# An antibody Fv against a Fusobacterium YcaO domain-containing protein

A lysine stood out at this site, set beside a tyrosine in a loop with acidic residues close by. The target was a YcaO domain-containing protein from Fusobacterium, possibly a single domain of it.

Target: MEEQSILNYCIKNFLKNYNTQPRFKASVDSKYIEVELFFSQGDLNPISVGFCSNYNSLNEGYCTAAINAFKNLDSSLLP

Starting Fv: VH: EVQLVESGGSVVQPGRALRLSCAASGITLSSGPNYWVRQAPGKGLEWLGYINKGGDDTYYADSVKGRFTISRDNSKNTLYLQMNSLRIEDTAVYYCAKEVYDEDDPDDYDIVWGQGTTVTVSS VL: QSVLTQPRSVSGSPGQSVTISCTGTSSKKNLLQLVSWYQQHPGKAPKFMIYDVSERPSGVPDRFSGSKSGNTASLIISGLQAEDEADYYCSSKLTRDHTVFGGGTQLTVL

The predicted pose of the binder on its target:
């Protein structure tokens, strides 16, 4: 899946640049999938938030929202 | 026909409490998130808060946090705004709004608003 | 505490096009991910006109359009009609449960 490949790239770049694995929290309470991005498991505040409103499956929507969270944090994390 | 009708607005003194209601017909409030928005006379729209689809998570603007509480009674299909410690600056028309979304029809997205109920806080 | 800035007023003549801007105060976060626009005639509830930057709800004429460039979203109204005279608000969803409004723009049709 194209979105998963882009997400994996962003995760690897995040790890390289910040020396930690990103943590995600997702929500689907409305038409929008929201993904919050955190530096570590214990943080109360996200460092970025991404949304997706147009998706064919929840997995696609989750990946896209996560990619958008990385883009909003630092667009150089994307391919 | 989807309709939201606010009620409970009145003239009250500062420091008093008031509860607003928003009764829905033609749609189920728990099918998605609900909002409260107000508009002071001659001023712009101010988002006040949110209750999620499940009814178990709420969020409030800083201007009302700690004084206002949003709740929903799904058996009555009614949204509430409990307003405590009212101030003169809370004088406004209060609107409820609901996201209307069908996952099977992406062109069928809307935000439906009530016509508002007026709260006047004066001594 | 509006993080979205709109001009106080704009004007245009019937048949012309006008643009109403909505600018975020910080480019570090994309404050304009999910931009909506509302129309409000005097004494009436707001009407939902544009969502997701550029999408129209059913029943909104296609002479209303939206766009975004950089840290500014725009509502474009072409073929101005007298009934377009109203207040217009942008909004942005910051999180699923936190939305903010711009200060509003009064459109006058001359």
């Amino acid at each position: 899946m194209e979105e998963q490949s882009i997400l994996n790239y962003c995760i690897k770049n995040f790890l390289k640049n910040y020396n930690t694995q990103p943590r995600f929290k997702a929500s689907v309470d409305s038409k929008y999938i929201e993904v919050e991005l955190f530096f570590s498991q214990g943080d109360l505040n996200p460092i970025s938030v991404g949304f997706c409103s147009n998706y064919n499956s929840l997995n696609e929507g989750y990946c896209t929202a996560a990619i958008n969270a990385f883009k909003n944090l630092d667009s150089s994390l994307l391919p | 026909e989807v309709q939201l009708v606010e009620s409970g607005g009145s003239v009250v003194q500062p420091g008093r409490a008031l509860r607003l209601s928003c009764a829905a017909s033609g749609i189920t409030l728990s099918s998605g998130p609900n909002y409260w928005v107000r508009q002071a006379p001659g001023k712009g729209l101010e988002w006040l808060g949110y209750i999620n689809k499940g009814g178990d998570d709420t969020y409030y603007a800083d201007s009302v946090k700690g004084r206002f509480t949003i709740s929903r009674d799904n058996s009555k299909n009614t949204l509430y705004l409990q307003m405590n410690s009212l101030r003169i600056e809370d004088t406004a028309v209060y609107y409820c709004a609901k996201e209307v979304y069908d996952e099977d029809d992406p062109d069928d997205y809307d935000i439906v608003w009530g016509q508002g109920t007026t709260v006047t806080v004066s001594s | 505490q509006s993080v979205l800035t709109q001009p106080r007023s704009v004007s245009g003549s019937p048949g012309q096009s006008v643009t109403i801007s909505c600018t975020g105060t910080s480019s570090k976060k994309n404050l304009l991910q999910l931009v909506s626009w509302y129309q409000q005639h005097p004494g009436k509830a707001p009407k939902f006109m544009i969502y997701d930057v550029s999408e129209r709800p059913s029943g909104v004429p296609d002479r209303f359009s939206g766009s975004k460039s950089g840290n500014t979203a725009s509502l474009i109204i072409s073929g101005l009609q007298a009934e377009d005279e109203a207040d217009y608000y942008c909004s942005s969803k910051l999180t699923r449960d936190h939305t903010v409004f711009g200060g509003g723009t009064q459109l006058t049709v001359l």

Binder residues carry H: (heavy) or L: (light), numbered sequentially along each chain; target residues have no prefix. All structures and binding changes were computed predictions, not measurements.

Initially that lysine, K31, lay against H:Y101 and H:Y109 and paired with L:D52. L:L34 and L:K93 covered Y32 and F51, while L:Q33 and L:R96 hydrogen-bonded to the target's strands.

## Round 1: L:Q33E

L:Q33, in CDR-L1, hydrogen-bonded to N72 and the backbone of V49 and F51. Placed in the starting design, L:Q33E seemed unfavorable to predicted binding. No reliable pose emerged. Glutamate has glutamine's shape but cannot donate hydrogen bonds, which the backbone probably required.

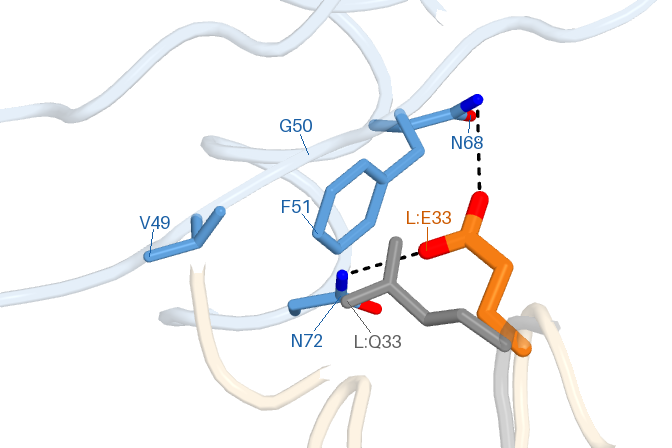
L:Q33E near V49, F51 and N72, with the old side chain gray, the new one orange and target residues blue. Here and below, any dashes link polar atoms that lie close in one sampled model; only those that persist from model to model count as bonds in the text.

## Round 2: H:N52H

H:N52, in CDR-H2, only grazed D29. Per the model, binding after H:N52H moved upward, making this the running best. Histidine just brushed V28 and D29, and L:R96 lost its hydrogen bond to S27, so the contacts did not explain the gain.

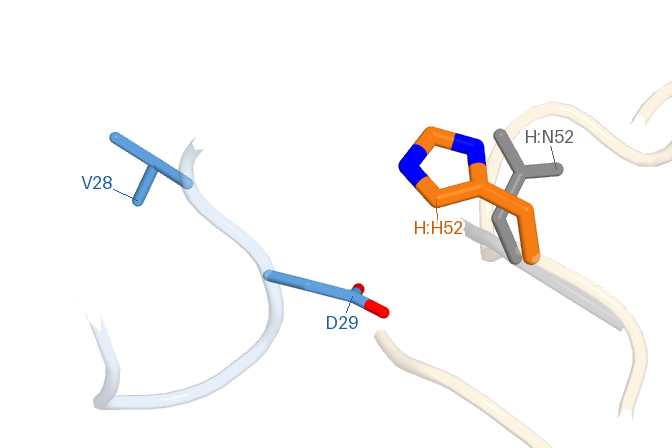
H:N52H beside V28 and D29.

## Round 3: H:P106L

H:P106, in CDR-H3, had no lasting target contact. H:P106L sent predicted binding up and was carried forward. Leucine nestled against K31, N54 and Y55, its backbone hydrogen-bonded to K31, and H:Y109 reached Y32. Replacing proline frees a backbone NH and loosens the loop, which may have let the greasy side chain settle here.

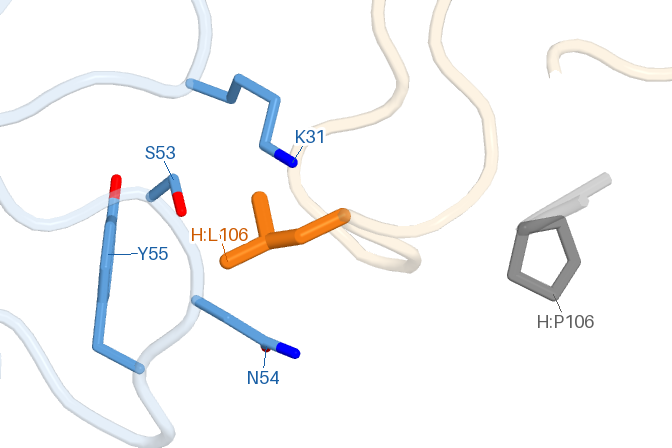
H:P106L near K31, N54 and Y55, with the old binder laid onto the new pose.

## Round 4: L:R96K

L:R96, in CDR-L3, lay against D29 and E34, with a backbone hydrogen bond to E34. L:R96K was tried; binding dropped, per the model. Lysine kept the E34 contacts but touched S27 instead of D29, and H:P33 also lost D29. Positive charge alone apparently could not replace arginine's broad guanidinium group.

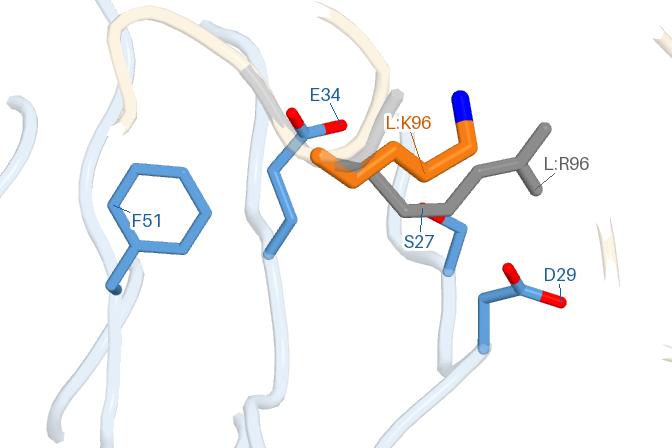
L:R96K among S27, D29 and E34.

## Round 5: H:Y101I and L:T95D

H:Y101, in CDR-H3, rested on S30 and K31; L:T95, in CDR-L3, skimmed E34 and F51. In the running best, H:Y101I with L:T95D seemed highly unfavorable to predicted binding. The pose became uncertain. Losing the ring over K31 or adding an acid near E34 could each have been responsible.

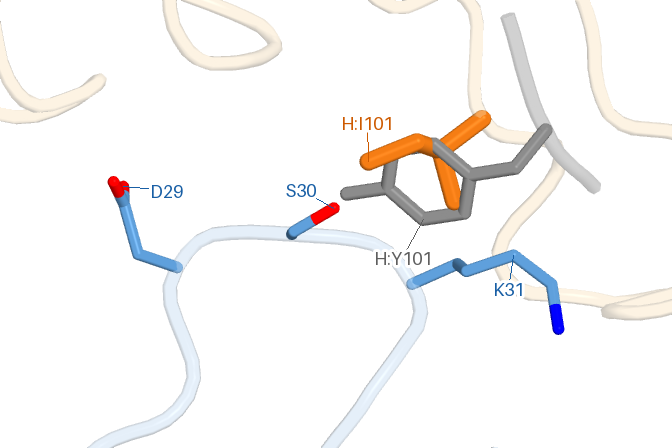
H:Y101I near D29, S30 and K31.

## Round 6: H:L106P and L:Y51P

H:L106 contacted K31, N54 and Y55, while the framework residue L:Y51 grazed K31 and Y32. Per the model, binding after H:L106P and L:Y51P moved sharply downward, with no dependable pose. The first substitution undid round 3, but earlier designs had docked with that proline, so the new framework proline probably added damage.

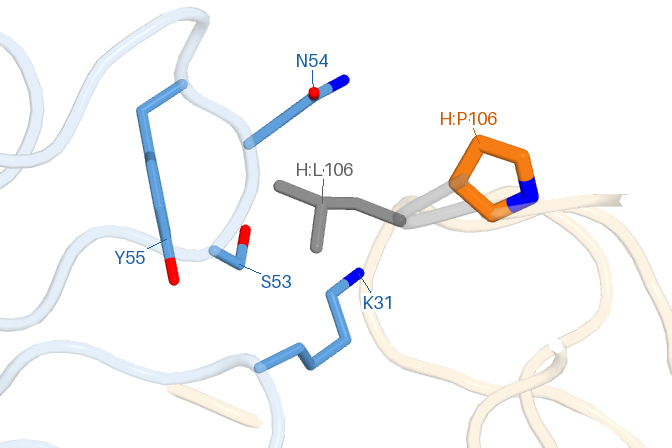
H:L106P near K31, N54 and Y55, with the variant laid onto the earlier design's pose.

## Round 7: L:Q33Y

L:Q33 lay against F51 and hydrogen-bonded to N72 and the V49 backbone. L:Q33Y put predicted binding far below the running best. The complex could not be placed with confidence. A bulky ring probably could not reproduce the amide's bonds between strand and helix.

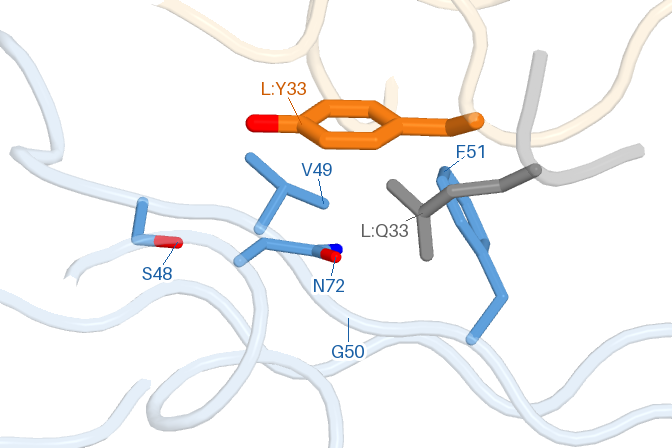
L:Q33Y near V49, F51 and N72.

## Round 8: L:T95S and L:R96S

L:T95 lightly touched E34 and F51, and L:R96 leaned on D29 and E34. L:T95S and L:R96S were tried together; modelled binding dropped steeply. L:S95 remained marginal, and L:S96 hydrogen-bonded to E34 but missed D29. Heavy-chain contacts with D29, S30 and N54 also disappeared. Lost reach at L:96 was a plausible cause, though not isolated.

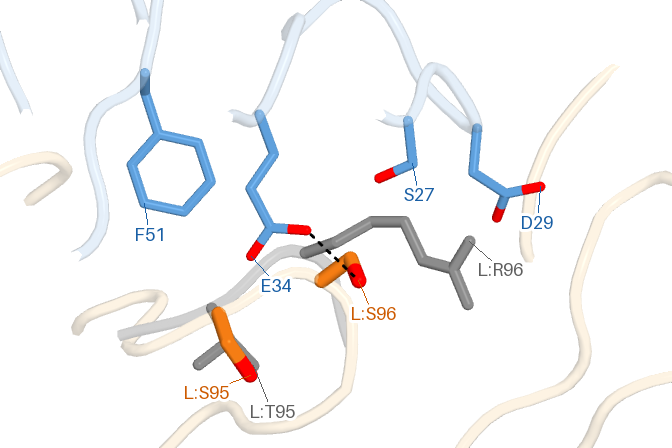
L:T95S and L:R96S near S27, D29, E34 and F51.

## Round 9: H:E99D and L:Q33T

H:E99, in CDR-H3, hydrogen-bonded to S30, and L:Q33 bridged V49 and N72. Together, H:E99D and L:Q33T seemed very unfavorable to predicted binding. No trustworthy pose remained. Both shortened a hydrogen-bonding side chain, so either might have fallen short of its partner.

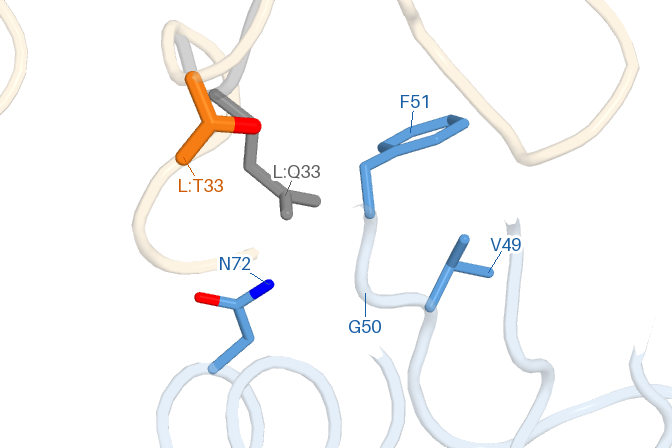
L:Q33T near V49, F51 and N72, with the variant laid onto the earlier design's pose.

## Round 10: H:K53R and H:Y101W

H:K53, in CDR-H2, just reached D29, while H:Y101 covered S30 and K31. Per the model, binding after H:K53R and H:Y101W moved far downward, and the docking was unresolved. Both added bulk and may have crowded the target loop, but their effects could not be separated.

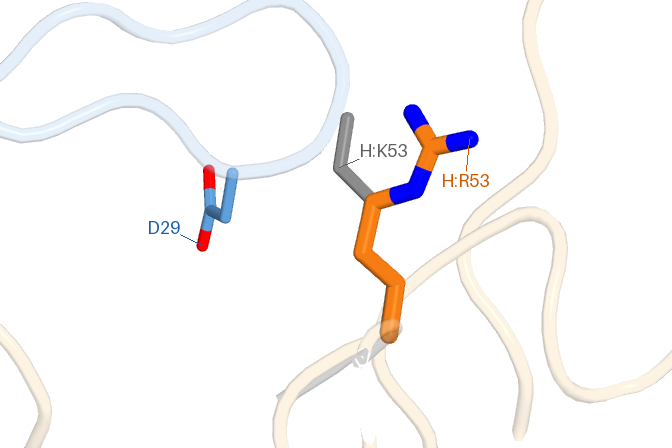
H:K53R beside D29, with the variant laid onto the earlier design's pose.

## Round 11: L:R96Y

L:R96 still sat against D29 and E34. L:R96Y left predicted binding below the running best. Tyrosine touched S27, D29 and E34 and kept the backbone bond, but H:P33 lost D29 and L:K93 lost F51. A neutral ring likely suited this acidic patch less well.

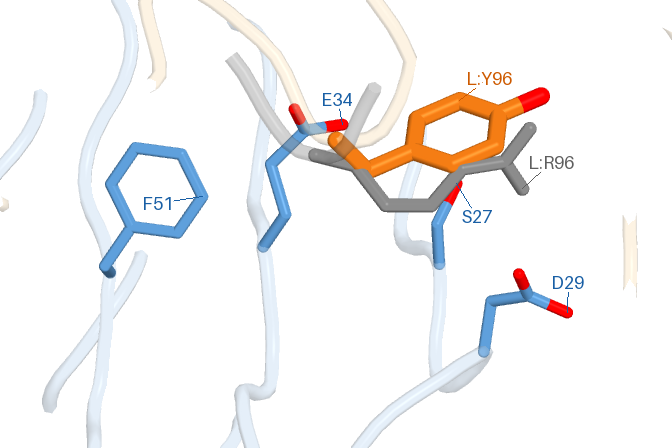
L:R96Y among S27, D29, E34 and F51.

## Round 12: H:Y109S

H:Y109, in CDR-H3, was pressed against K31 and Y32. H:Y109S was tried; binding dropped heavily, per the model, and no convincing pose was found. Serine kept a hydroxyl but lacked the ring, which probably supported the lysine's long hydrocarbon stem and the neighboring tyrosine.

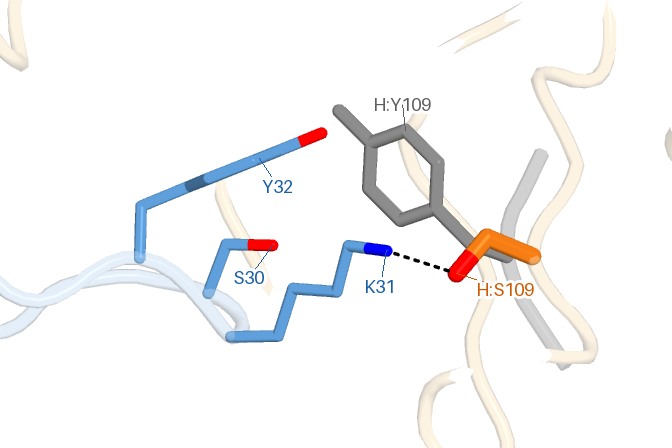
H:Y109S near S30, K31 and Y32.

## Round 13: L:N30G and L:D97K

L:N30, in CDR-L1, grazed N72; L:D97, in CDR-L3, had no regular target contact. L:N30G with L:D97K seemed favorable to predicted binding, and the pair entered the running best. Neither gained contacts, but L:R96 hydrogen-bonded to S27 again and formed a salt bridge with D29. Removing the adjacent acid may have freed the arginine, although neither substitution was tested alone.

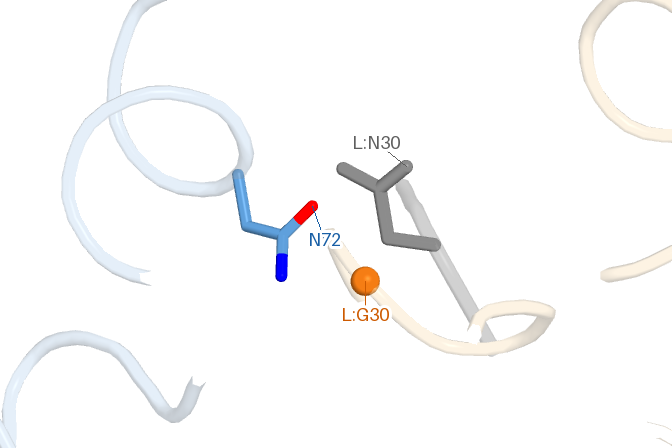
L:N30G beside N72.

## Round 14: H:Y50H and L:D52E

H:Y50, in CDR-H2, hydrogen-bonded to D29; L:D52, in CDR-L2, paired with K31 and hydrogen-bonded to Y32. Per the model, binding after H:Y50H and L:D52E moved neither up nor down appreciably, so the running best stood. Glutamate kept both interactions and added a hydrogen bond to S53. Histidine lost D29, other contacts with S27, Y32 and N54 lapsed, and like charges approached D29 and K25. Gains and losses may have cancelled.

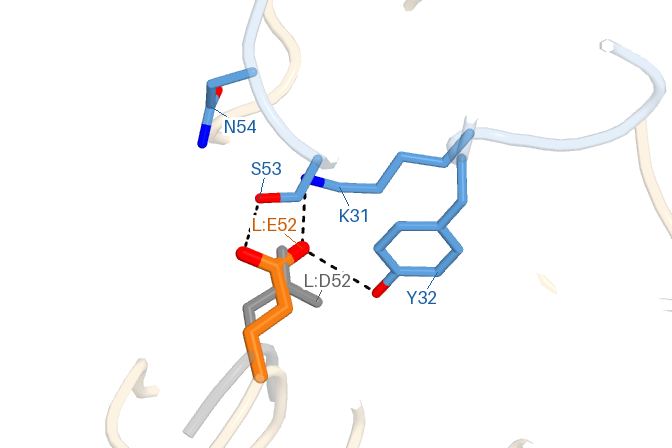
L:D52E near K31, Y32 and S53.

## Round 15: L:R96E

L:R96 now hydrogen-bonded to S27 and formed salt bridges with D29 and E34. L:R96E took predicted binding far down. Glutamate found hydrogen bonds to S27 and the backbone of D29 and S30, and H:H52 gained one to D29. However, both salt bridges gave way to like-charge repulsion, which probably outweighed those additions.

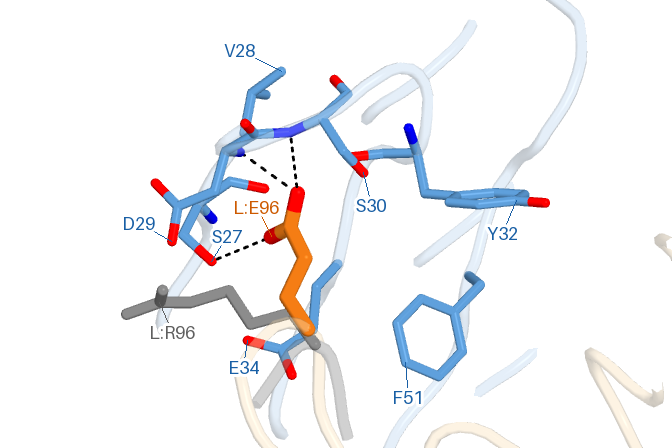
L:R96E among S27, D29, S30 and E34.

## Round 16: H:H52Y and L:Q33Y

H:H52 rested against D29, and L:Q33 bonded to V49, F51 and N72. H:H52Y and L:Q33Y were tried together; modelled binding dropped sharply, leaving no credible pose. L:Q33Y alone had done the same in round 7, so little could be learned about H:H52Y.

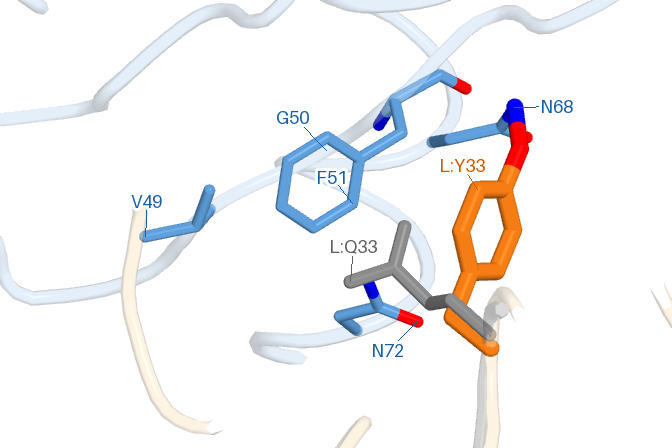
L:Q33Y near V49, F51 and N72.

## Round 17: H:H52N and L:R96S

H:H52 contacted D29, while L:R96 spanned S27, D29 and E34. In the running best, H:H52N with L:R96S seemed unfavorable to predicted binding. Asparagine only skimmed D29, serine held only E34, and H:K53 traded packing against D29 for a backbone hydrogen bond. Reversing round 2 and losing the salt bridges probably both contributed.

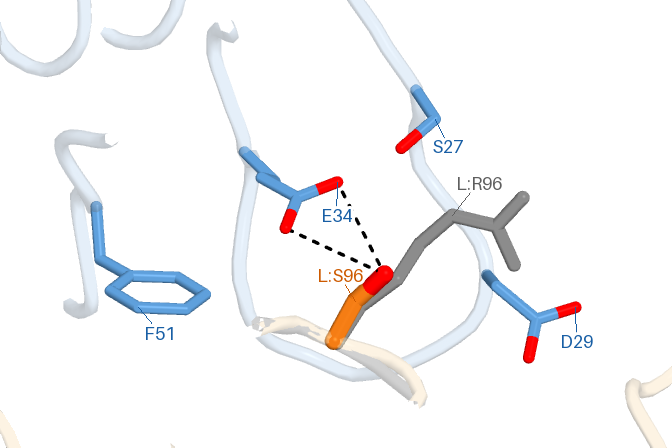
L:R96S near S27, D29 and E34.

## Round 18: L:D52I

L:D52 formed a salt bridge with K31 and a hydrogen bond to Y32. Per the model, binding after L:D52I moved steeply downward. Isoleucine still touched Y32 but made neither polar interaction; H:L106 lost its packing against K31, and H:D107 its hydrogen bond to N54. The lysine apparently needed an acidic partner here.

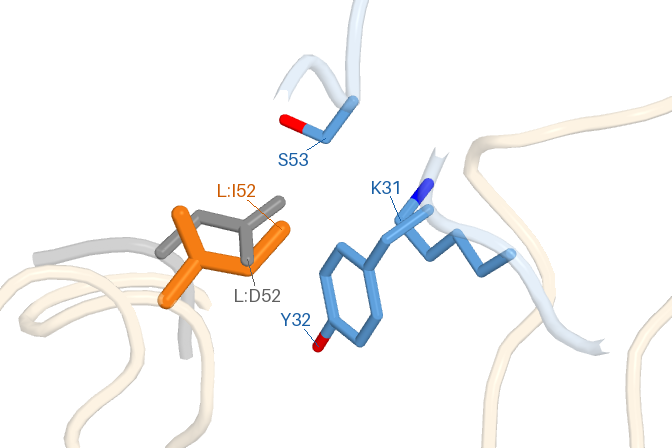
L:D52I near K31, Y32 and S53.

## What the predictions favored

The best design came from round 13 and carried H:N52H, H:P106L, L:N30G and L:D97K. Its predicted binding was far better than the start's, with moderate confidence in the interface.

Final Fv: VH: EVQLVESGGSVVQPGRALRLSCAASGITLSSGPNYWVRQAPGKGLEWLGYIHKGGDDTYYADSVKGRFTISRDNSKNTLYLQMNSLRIEDTAVYYCAKEVYDEDDLDDYDIVWGQGTTVTVSS VL: QSVLTQPRSVSGSPGQSVTISCTGTSSKKGLLQLVSWYQQHPGKAPKFMIYDVSERPSGVPDRFSGSKSGNTASLIISGLQAEDEADYYCSSKLTRKHTVFGGGTQLTVL

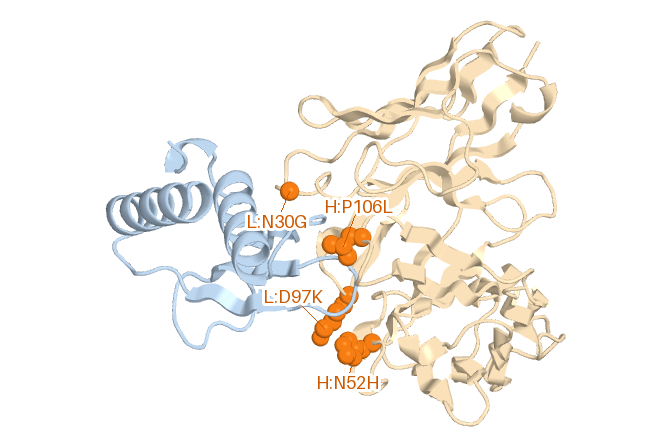
The final complex, with the target pale blue, the binder pale orange and side chains that differ from the start as orange spheres.

Around K31 and Y32, the predictions favored an acid at L:52, an aromatic ring at H:109 and leucine over proline at H:106. Aspartate served at L:52, and glutamate appeared tolerable in one paired trial. H:Y101 also covered K31, though it was never changed alone. L:L34 and L:K93 lay against Y32 and F51 and went untested.

At S27, D29 and E34, the predictions favored arginine at L:96, offering both charge and reach, with histidine over asparagine at H:52. Between V49, F51 and N72, they favored the neutral amide of L:Q33.

The changes to avoid were an acid facing D29 and E34, a hydrophobic replacement for K31's salt-bridge partner, loss of the H:109 ring, and charge or bulk at L:33.